The target was a protein from an unclassified Actinomycetota bacterium, annotated as containing a DNA polymerase III delta subunit-like C-terminal domain. The binding site lay mostly on helices and mixed hydrophobic side chains with charged and polar ones.

Target sequence, possibly a single domain of the protein: MQPTSVAWRMARHVALVLEVRARQDRGESLSDVKSQMAEHPFVVQKAFETARDADPDQLEAVLRAIRDYEWEVKSGQIDPELGLDVLLTRL

The starting design, a minibinder of 88 residues: QSPISLEELAELIIKELKASSSSEKREELKGFLRIIISLAEIEAIELVLEVQRGKRSEEREKEFREAIRKLREYLEILMKMLEVVSRN

Predicted complex (target, then binder):
Amino acid sequence: MQPTSVAWRMARHVALVLEVRARQDRGESLSDVKSQMAEHPFVVQKAFETARDADPDQLEAVLRAIRDYEWEVKSGQIDPELGLDVLLTRL
Amino acid sequence: QSPISLEELAELIIKELKASSSSEKREELKGFLRIIISLAEIEAIELVLEVQRGKRSEEREKEFREAIRKLREYLEILMKMLEVVSRN
């Protein structure tokens, strides 16, 4: 499995946590969020718990860092394995 | 910290996959493994958030390096699990 595949999945999950946090901020309950979202209820519940303690600005910064990593690898600017280590230090 | 061991649960499912002769059972077990992988990926996000919090403490350097080490290790485990799920 290539590091970029893991990074892509991580970005999807950061976006999930951000969406869940936005719903929490609007007053939606865990039950409401589970019924509205397509992801498996166990995954939604984990995201809900994680979102409670998360700073949305930090999550957005993480998402941007992952997206920049994907671009750097896709454009040939950095090796995927080395770029993963660099991404981890930028967080 | 957390007593939850997603890795241990994944190992049990992988063991059951190896023992199963039923195509239907194997697809069900792969479905469970995909859910566990997703849970583990969200746990990795929690580690990322710990890295960010560590930047501002007096033990920032130590906490930062430990969190990075844990996160790197966790990502490698995730890559191995994803290979198992994508194999047929």

All structures and binding outcomes described here were predicted computationally, and none was measured in an experiment.

At the start, the binder's second helix ran from target His40 and Phe42, past His13 and Lys46, to Gln58 and Val62. Its third helix lay against target Met1, Val6, Met10 and Leu88. Each round made replacements in the current lead, the best design up to that point, and was judged against it.

## Round 1: Ile4 and Leu12

Changing binder Ile4 to Val and Leu12 to Glu left predicted affinity about the same. Both sat in the first helix, with no lasting target contact before or after. Binder Glu43 stopped packing against target Lys46, at no evident cost. The starting design remained the current lead.

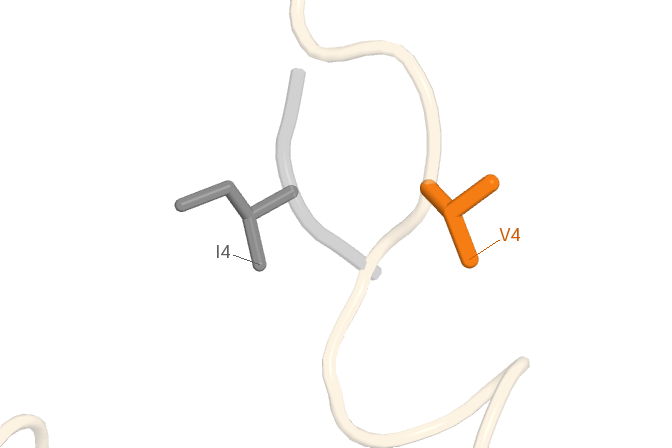
Ile4 to Val, with the old binder overlaid on the new pose, the old side chain gray and the new one orange; target residues, blue in close-ups, were too distant to draw. In every panel, a dashed line is a polar contact in that particular model; the discussion ignores those that don't recur across predictions.

## Round 2: Ser2 and Glu41

With Ser2 changed to Glu and Glu41 to Met, the design was a better predicted binder. Position 2, in a loop, made no steady contact either way. In the second helix, Glu41 had formed a salt bridge with target Arg9 and a hydrogen bond to His13. Methionine gave up both bonds but still lay against those residues and reached target Met10, while binder Ser38 took up a hydrogen bond to His13. A flexible, nonpolar side chain probably suited this patch, although it was not tested alone. Both replacements were carried forward.

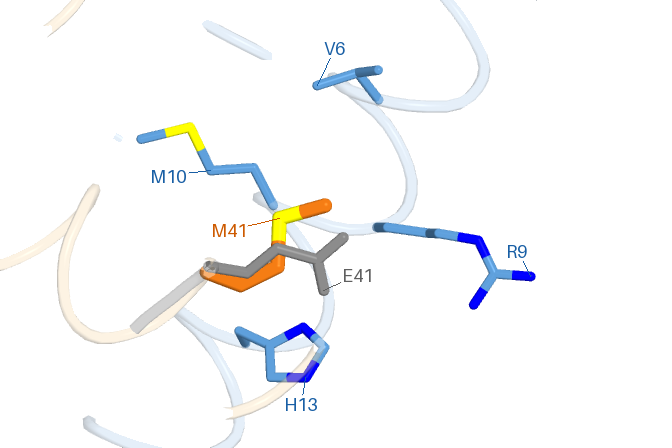
Glu41 to Met, with target Val6, Arg9, Met10 and His13.

## Round 3: Leu49 and Leu82

The replacements Leu49 to Tyr and Leu82 to Tyr made the modelled interaction much weaker. Leu49, in the second helix, had touched target Leu59, and Leu82, in the third, had touched target Met1, Val6 and Arg9. The binder now sat differently, with Tyr49 against target His40 and Tyr82 lacking a regular partner. One or both rings may have been too bulky for the earlier arrangement. Neither was kept.

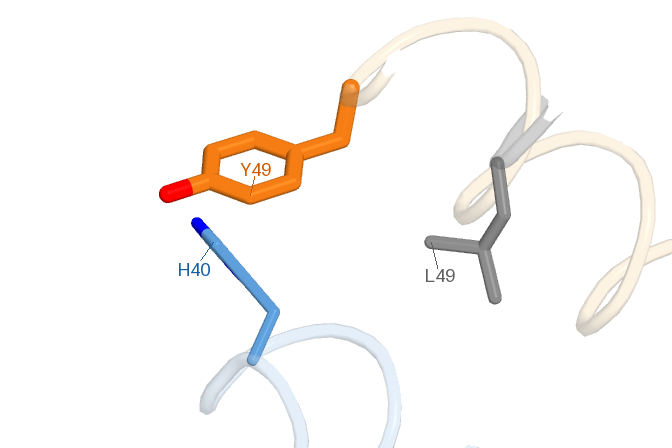
Leu49 to Tyr beside target His40, with the old binder overlaid on the new pose.

## Round 4: Leu39 and Leu71

A variant carrying Leu39 to Arg and Leu71 to Asp ranked far worse and was dropped. Leu39 had rested on target Phe42, Val43 and Lys46, and Leu71 on target Leu88. The variant could not be placed reliably, so its contacts were unknown. Putting charges into hydrophobic contacts on both binding helices was a plausible cause.

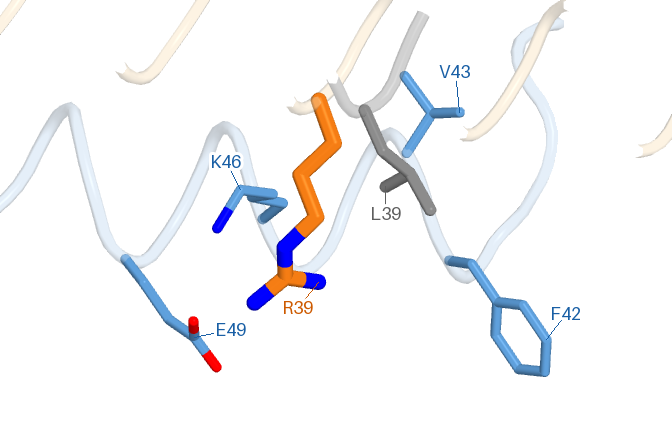
Leu39 to Arg, overlaid on the earlier pose, with target Phe42, Val43, Lys46 and Glu49.

## Round 5: Ile35, Leu39 and Ile42

Three second-helix replacements, Ile35 to Val, Leu39 to Val and Ile42 to His, sharply decreased predicted affinity. Val35 still met target His40, but the shorter Val39 held only Phe42, losing Val43 and Lys46. His42 gained a hydrogen bond to target His13 while losing Val43 and Thr50. The salt bridges from binder Glu43 and Glu46 to target Lys46 also disappeared. The new bond apparently could not offset these losses, and the current lead stood.

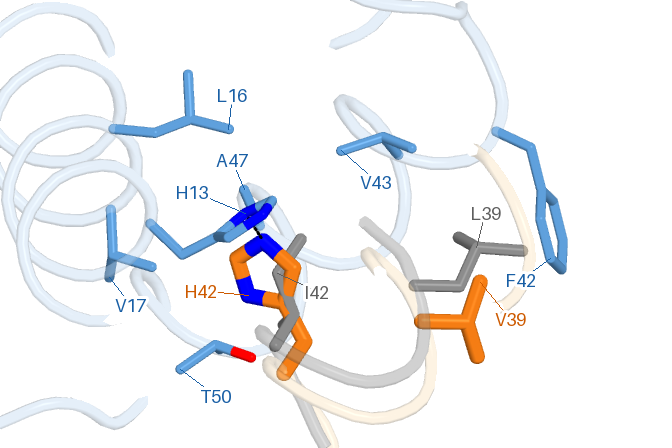
Ile42 to His and Leu39 to Val, with target residues including His13, Phe42, Val43 and Thr50.

## Round 6: Gln52 and Arg72

Changing Gln52 to Glu and Arg72 to Gln gave a poorer predicted binder, which was set aside. Gln52, in the second helix, had touched target Gln58. Arg72, in the third, had paired with target Asp85 and leaned on Leu88. Neither new residue held a contact and the binder shifted, suggesting that at least one of these positions helped to seat it.

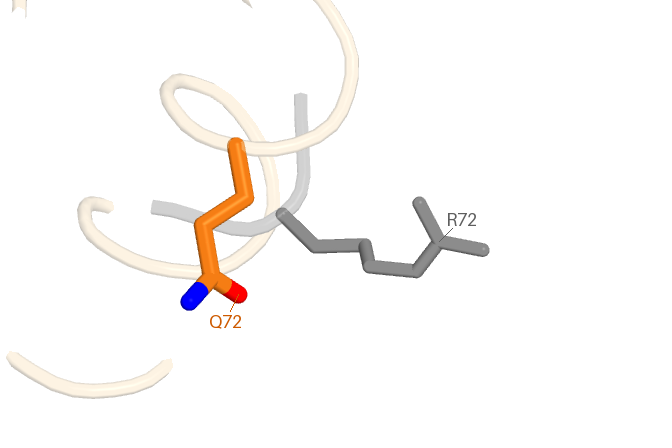
Arg72 to Gln, with the old binder overlaid on the new pose and no target residue near enough to draw.

## Round 7: Arg65

The single replacement Arg65 to Ala ranked about level with the current lead and was not adopted. Neither side chain at this third-helix position engaged the target consistently. A contact gained between binder Glu83 and target Met1 brought no clear benefit.

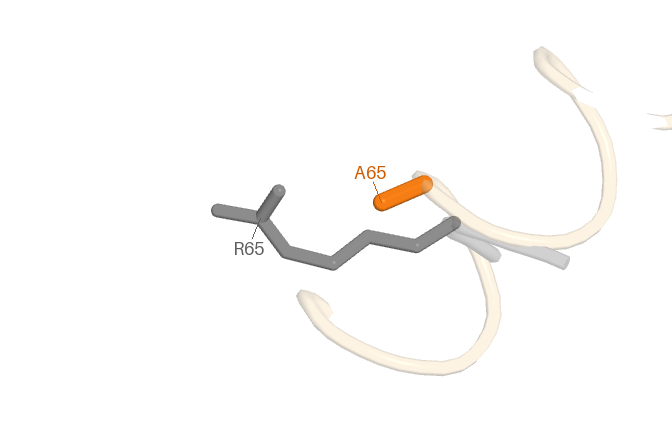
Arg65 to Ala, with no target residue in drawing range.

## Round 8: Ile4, Phe64 and Arg72

After Ile4 to Val, Phe64 to Ile and Arg72 to Leu, the design was expected to be a stronger binder. Positions 4 and 64 had no stable target contacts. Position 72 exchanged its salt bridge to target Asp85 and its contact with Leu88 for hydrophobic packing against Val6 and Met10. Elsewhere, binder Ile42 reached target His13 and binder Arg65 bonded to the backbone of target Leu88, while binder Glu43 lost its salt bridge. Leucine on a nonpolar patch was the likeliest explanation, but Ile64 could have helped indirectly. All three replacements entered the current lead.

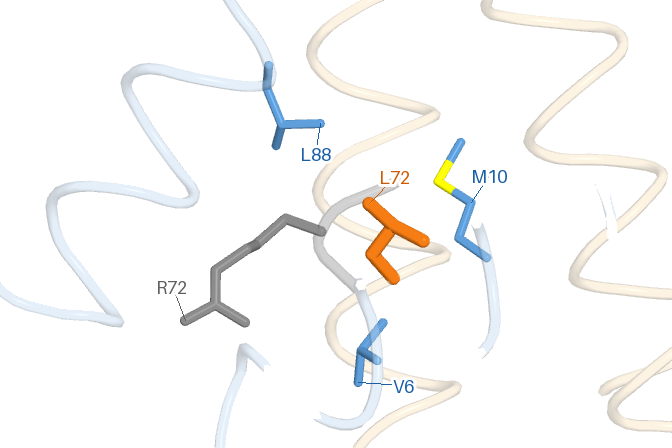
Arg72 to Leu with target Val6, Met10 and Leu88, the old binder overlaid on the new pose.

## Round 9: Arg69

Changing Arg69 to Lys made little difference to the modelled interaction. In the current lead, this third-helix arginine formed a salt bridge with target Asp85 and lay against Leu88. Lysine, also long and positively charged, did both as well, which probably explained the tie. Arginine was retained.

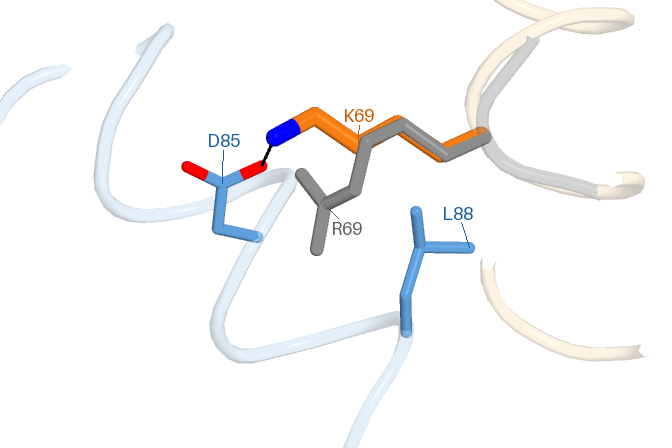
Arg69 to Lys, with target Asp85 and Leu88.

## Round 10: Gln52

When Gln52 was changed to Arg, predicted affinity increased. The glutamine had by now moved against target Leu91. Arginine instead hydrogen-bonded to target Gln58 and packed against both Gln58 and Val62. Binder Leu49 also reached Gln58, and binder Leu72 and Glu73 met target Leu84, although binder Arg65 lost its bonds to the target backbone.

As the only replacement, Arg52 could be credited with the gain, and it was carried forward. Its long carbon chain probably covered the valine while its polar tip bonded to the glutamine.

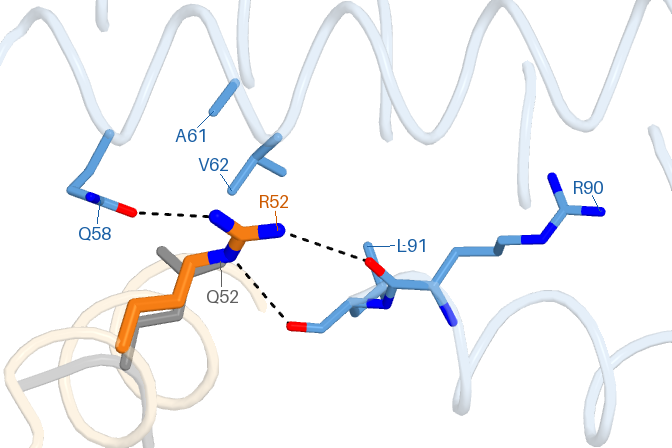
Gln52 to Arg, with target Gln58, Ala61, Val62, Arg90 and Leu91.

## Round 11: Leu75

With Leu75 changed to Ile, the ranking hardly moved. This third-helix position had touched the target in the starting design but no longer did so steadily, with either side chain. Binder Glu46 lost its hydrogen bond to target Thr50 without an obvious penalty. Leucine stayed.

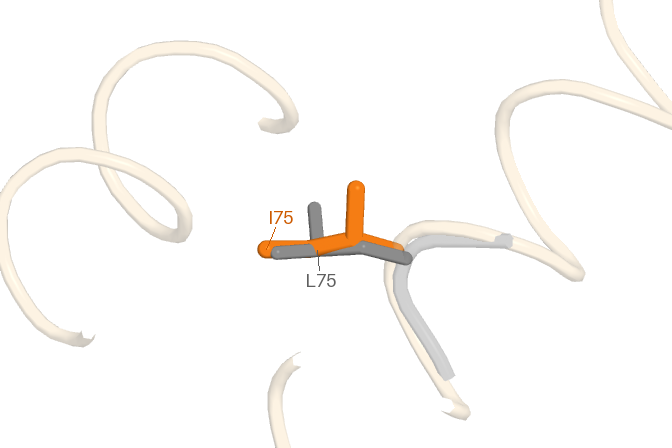
Leu75 to Ile, with no target residue close enough to show.

## Round 12: Val48, Arg52 and Arg87

Together, Val48 to Tyr, Arg52 to Thr and Arg87 to Phe produced a much poorer predicted binder. Val48, in the second helix, had fitted against target Val62 and Leu91, whereas tyrosine touched only Leu91. Thr52 kept a hydrogen bond to target Gln58 but none of arginine's packing, and position 87 stayed off the interface. Both 48 and 52 had thus let go of target Val62, a likely source of the decline. The variant was discarded.

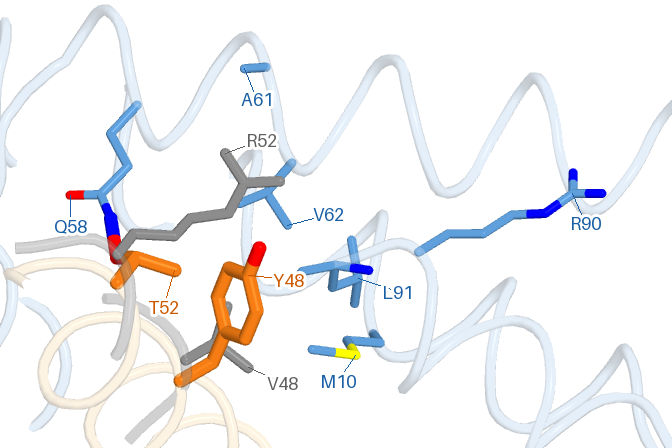
Arg52 to Thr and Val48 to Tyr, with target residues including Gln58, Val62 and Leu91.

## Round 13: Gly31, Val48 and Arg65

On changing Gly31 to Glu, Val48 to Ile and Arg65 to Ala, the modelled interaction got weaker. Position 31, in the second helix, had no regular target partner. Ile48 kept valine's contacts and added target Met10, while Ala65 gave up only glancing contact with target Leu88 and Leu91. These contacts did not explain the decline. The current lead was unchanged.

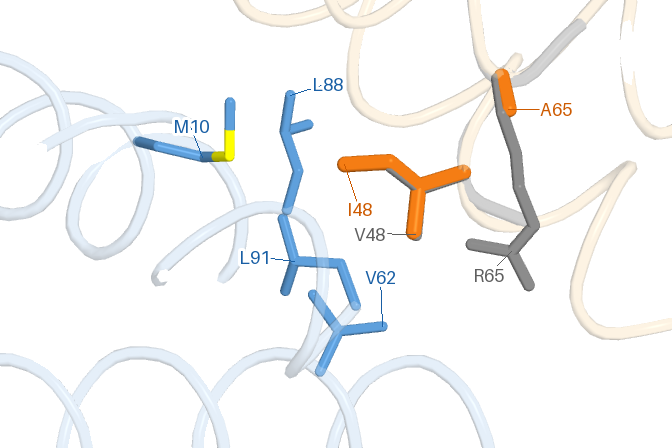
Val48 to Ile and Arg65 to Ala, with target Met10, Val62, Leu88 and Leu91.

## Round 14: Leu75 and Ser86

Pairing Leu75 to Ile with Ser86 to Val gave a comparable predicted binder. Neither third-helix position held on to the target before or after, and a lost contact between binder Glu73 and target Leu84 seemed to matter little. Neither replacement was kept.

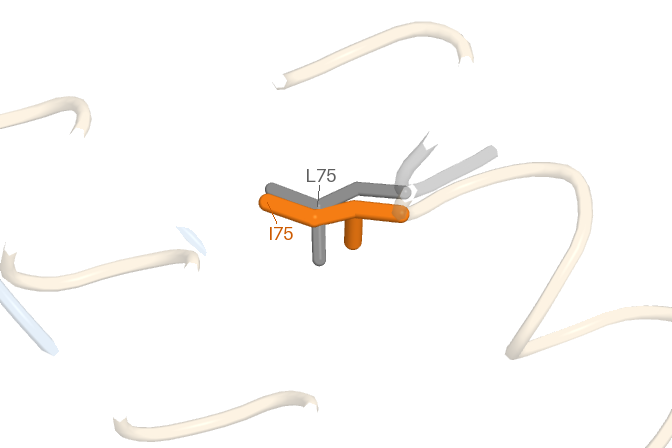
Leu75 to Ile, with the target too distant to be drawn.

## Round 15: Glu76 and Glu83

Glu76 to Asp and Glu83 to Tyr, both in the third helix, left predicted affinity essentially where it was. The shorter Asp76 still reached target Val6. Glu83 had only brushed target Met1, so little was given up when tyrosine found no partner. The current lead kept both glutamates.

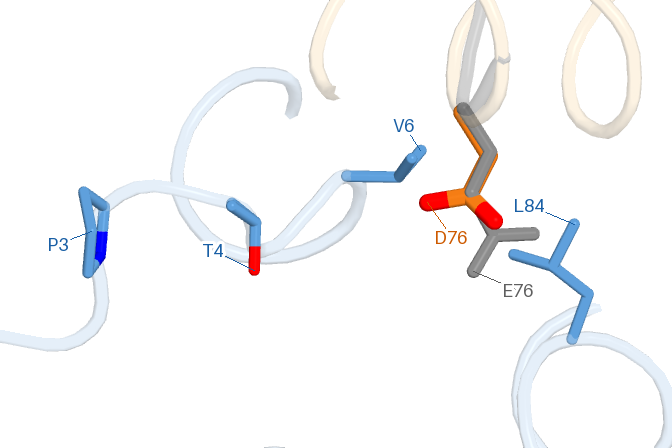
Glu76 to Asp, with target Pro3, Thr4, Val6 and Leu84.

## Round 16: Ile42, Glu46 and Glu76

The design with Ile42 to Trp, Glu46 to Ala and Glu76 to His was expected to be a far weaker binder and was not retained. Tryptophan spread onto target Leu16, Val17 and Val43, bonding to the Val43 backbone, but left Thr50. Ala46 lost glutamate's salt bridge to target Lys46 and hydrogen bond to Thr50, while His76 still touched target Val6. Binder Leu39, Arg52 and Arg53 each lost a contact too. The large ring may have displaced the helix, the missing carboxylate may have been costly, or both.

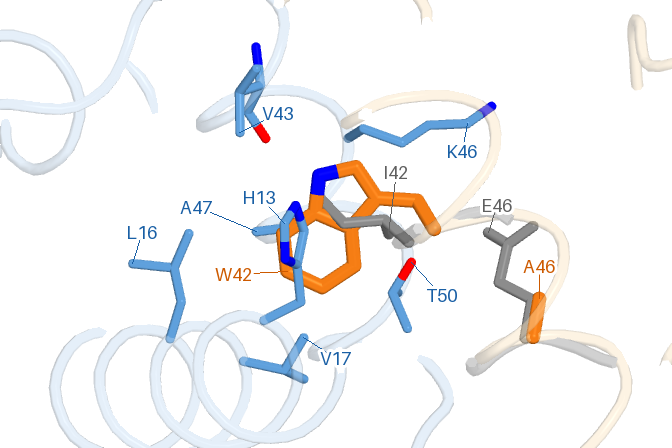
Ile42 to Trp and Glu46 to Ala, with target residues including Leu16, Val17, Val43, Lys46 and Thr50.

## Round 17: Ile45, Glu46 and Arg87

The combination of Ile45 to Tyr, Glu46 to Asn and Arg87 to Val ranked much worse, leaving the current lead in place. Ile45 had nestled against target Met10, His13 and Val14, Glu46 had bonded to target Lys46 and Thr50, and Arg87 had been free. No dependable binding arrangement emerged for the variant, so crowding by tyrosine and loss of the charge pair were only possible explanations.

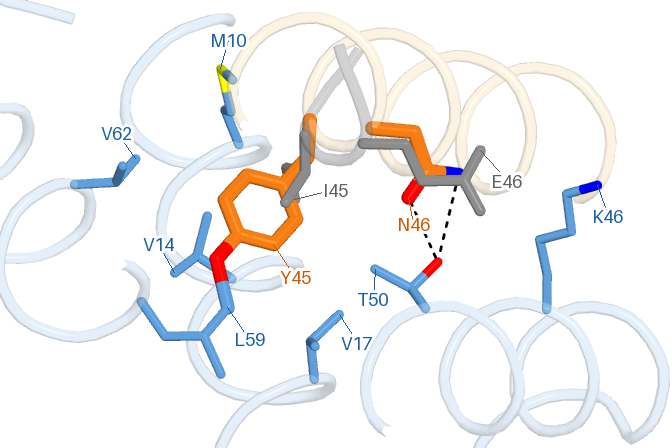
Ile45 to Tyr and Glu46 to Asn, with target residues including Met10, Val14, Lys46 and Thr50.

## Round 18: Ile45, Leu49 and Arg52

Following Ile45 to Thr, Leu49 to Ala and Arg52 to Met, predicted affinity decreased. Thr45 kept target Val14 but lost Met10 and His13, and Ala49 merely grazed target Gln58 and Leu59. Met52 preserved arginine's packing without its hydrogen bond. Contacts gained elsewhere, such as binder Ile42 with target Val43, apparently did not compensate for the smaller side chains and missing bond. None of the replacements was kept.

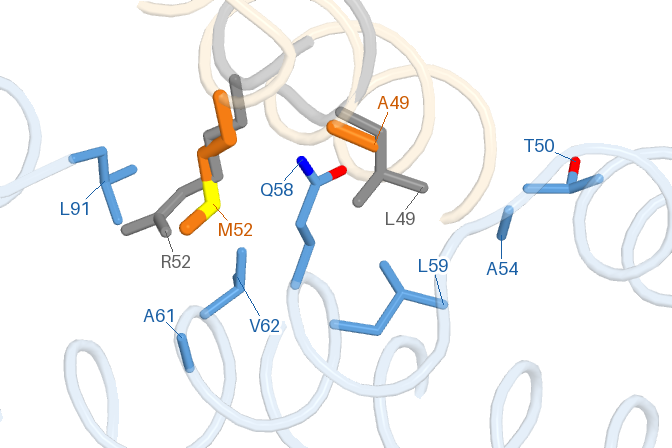
Arg52 to Met and Leu49 to Ala, with target residues including Gln58, Leu59 and Val62.

## What the predictions favored

The best design overall came from round 10: QEPVSLEELAELIIKELKASSSSEKREELKGFLRIIISLAMIEAIELVLEVRRGKRSEEREKEIREAIRKLLEYLEILMKMLEVVSRN

It carried Ser2 to Glu, Ile4 to Val, Glu41 to Met, Gln52 to Arg, Phe64 to Ile and Arg72 to Leu. It ranked far better than the start, and its interface was predicted with confidence.

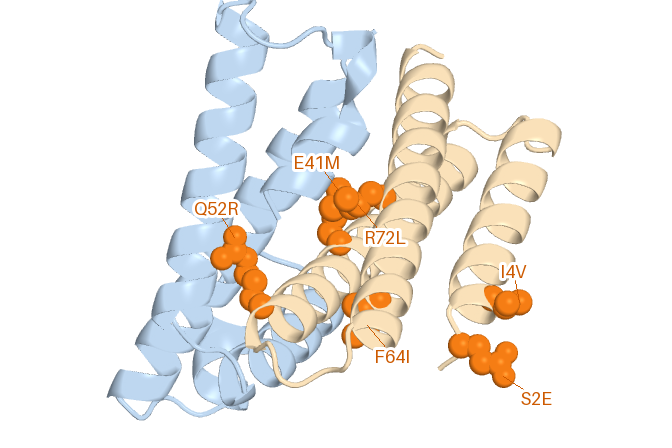
The final complex, with the target pale blue, the binder pale orange and side chains that differ from the start as orange spheres.

The predictions favored an interface carried mainly by the binder's second helix. A nonpolar stripe of Leu39, Met41, Ile42, Ile45, Val48 and Leu49 covered the target from Val43, across Met10, His13 and Val14, to Leu59 and Val62. Polar residues flanked it, with binder Ser38 bonding to target His13, binder Glu46 to target Lys46 and Thr50, and binder Arg52 to target Gln58. The third helix added hydrophobic support through Ile68, Leu72 and Met79, over target Leu88, Leu84, Met10 and Val6. Only the benefit of Arg52 was isolated, while those of Met41 and Leu72 were inferred.

The predictions disfavored variants that put aromatic rings at binder positions 42, 45, 48 or 49, shortened the stripe's side chains, placed charges at 39 and 71, or removed the acid at 46. Those replacements all came in groups, so each warning was tentative. Changes confined to positions off the interface made little difference. Overall, the modelled target preferred medium-sized hydrophobic side chains at the center of the site, with long, charged ones reaching polar partners at its edge.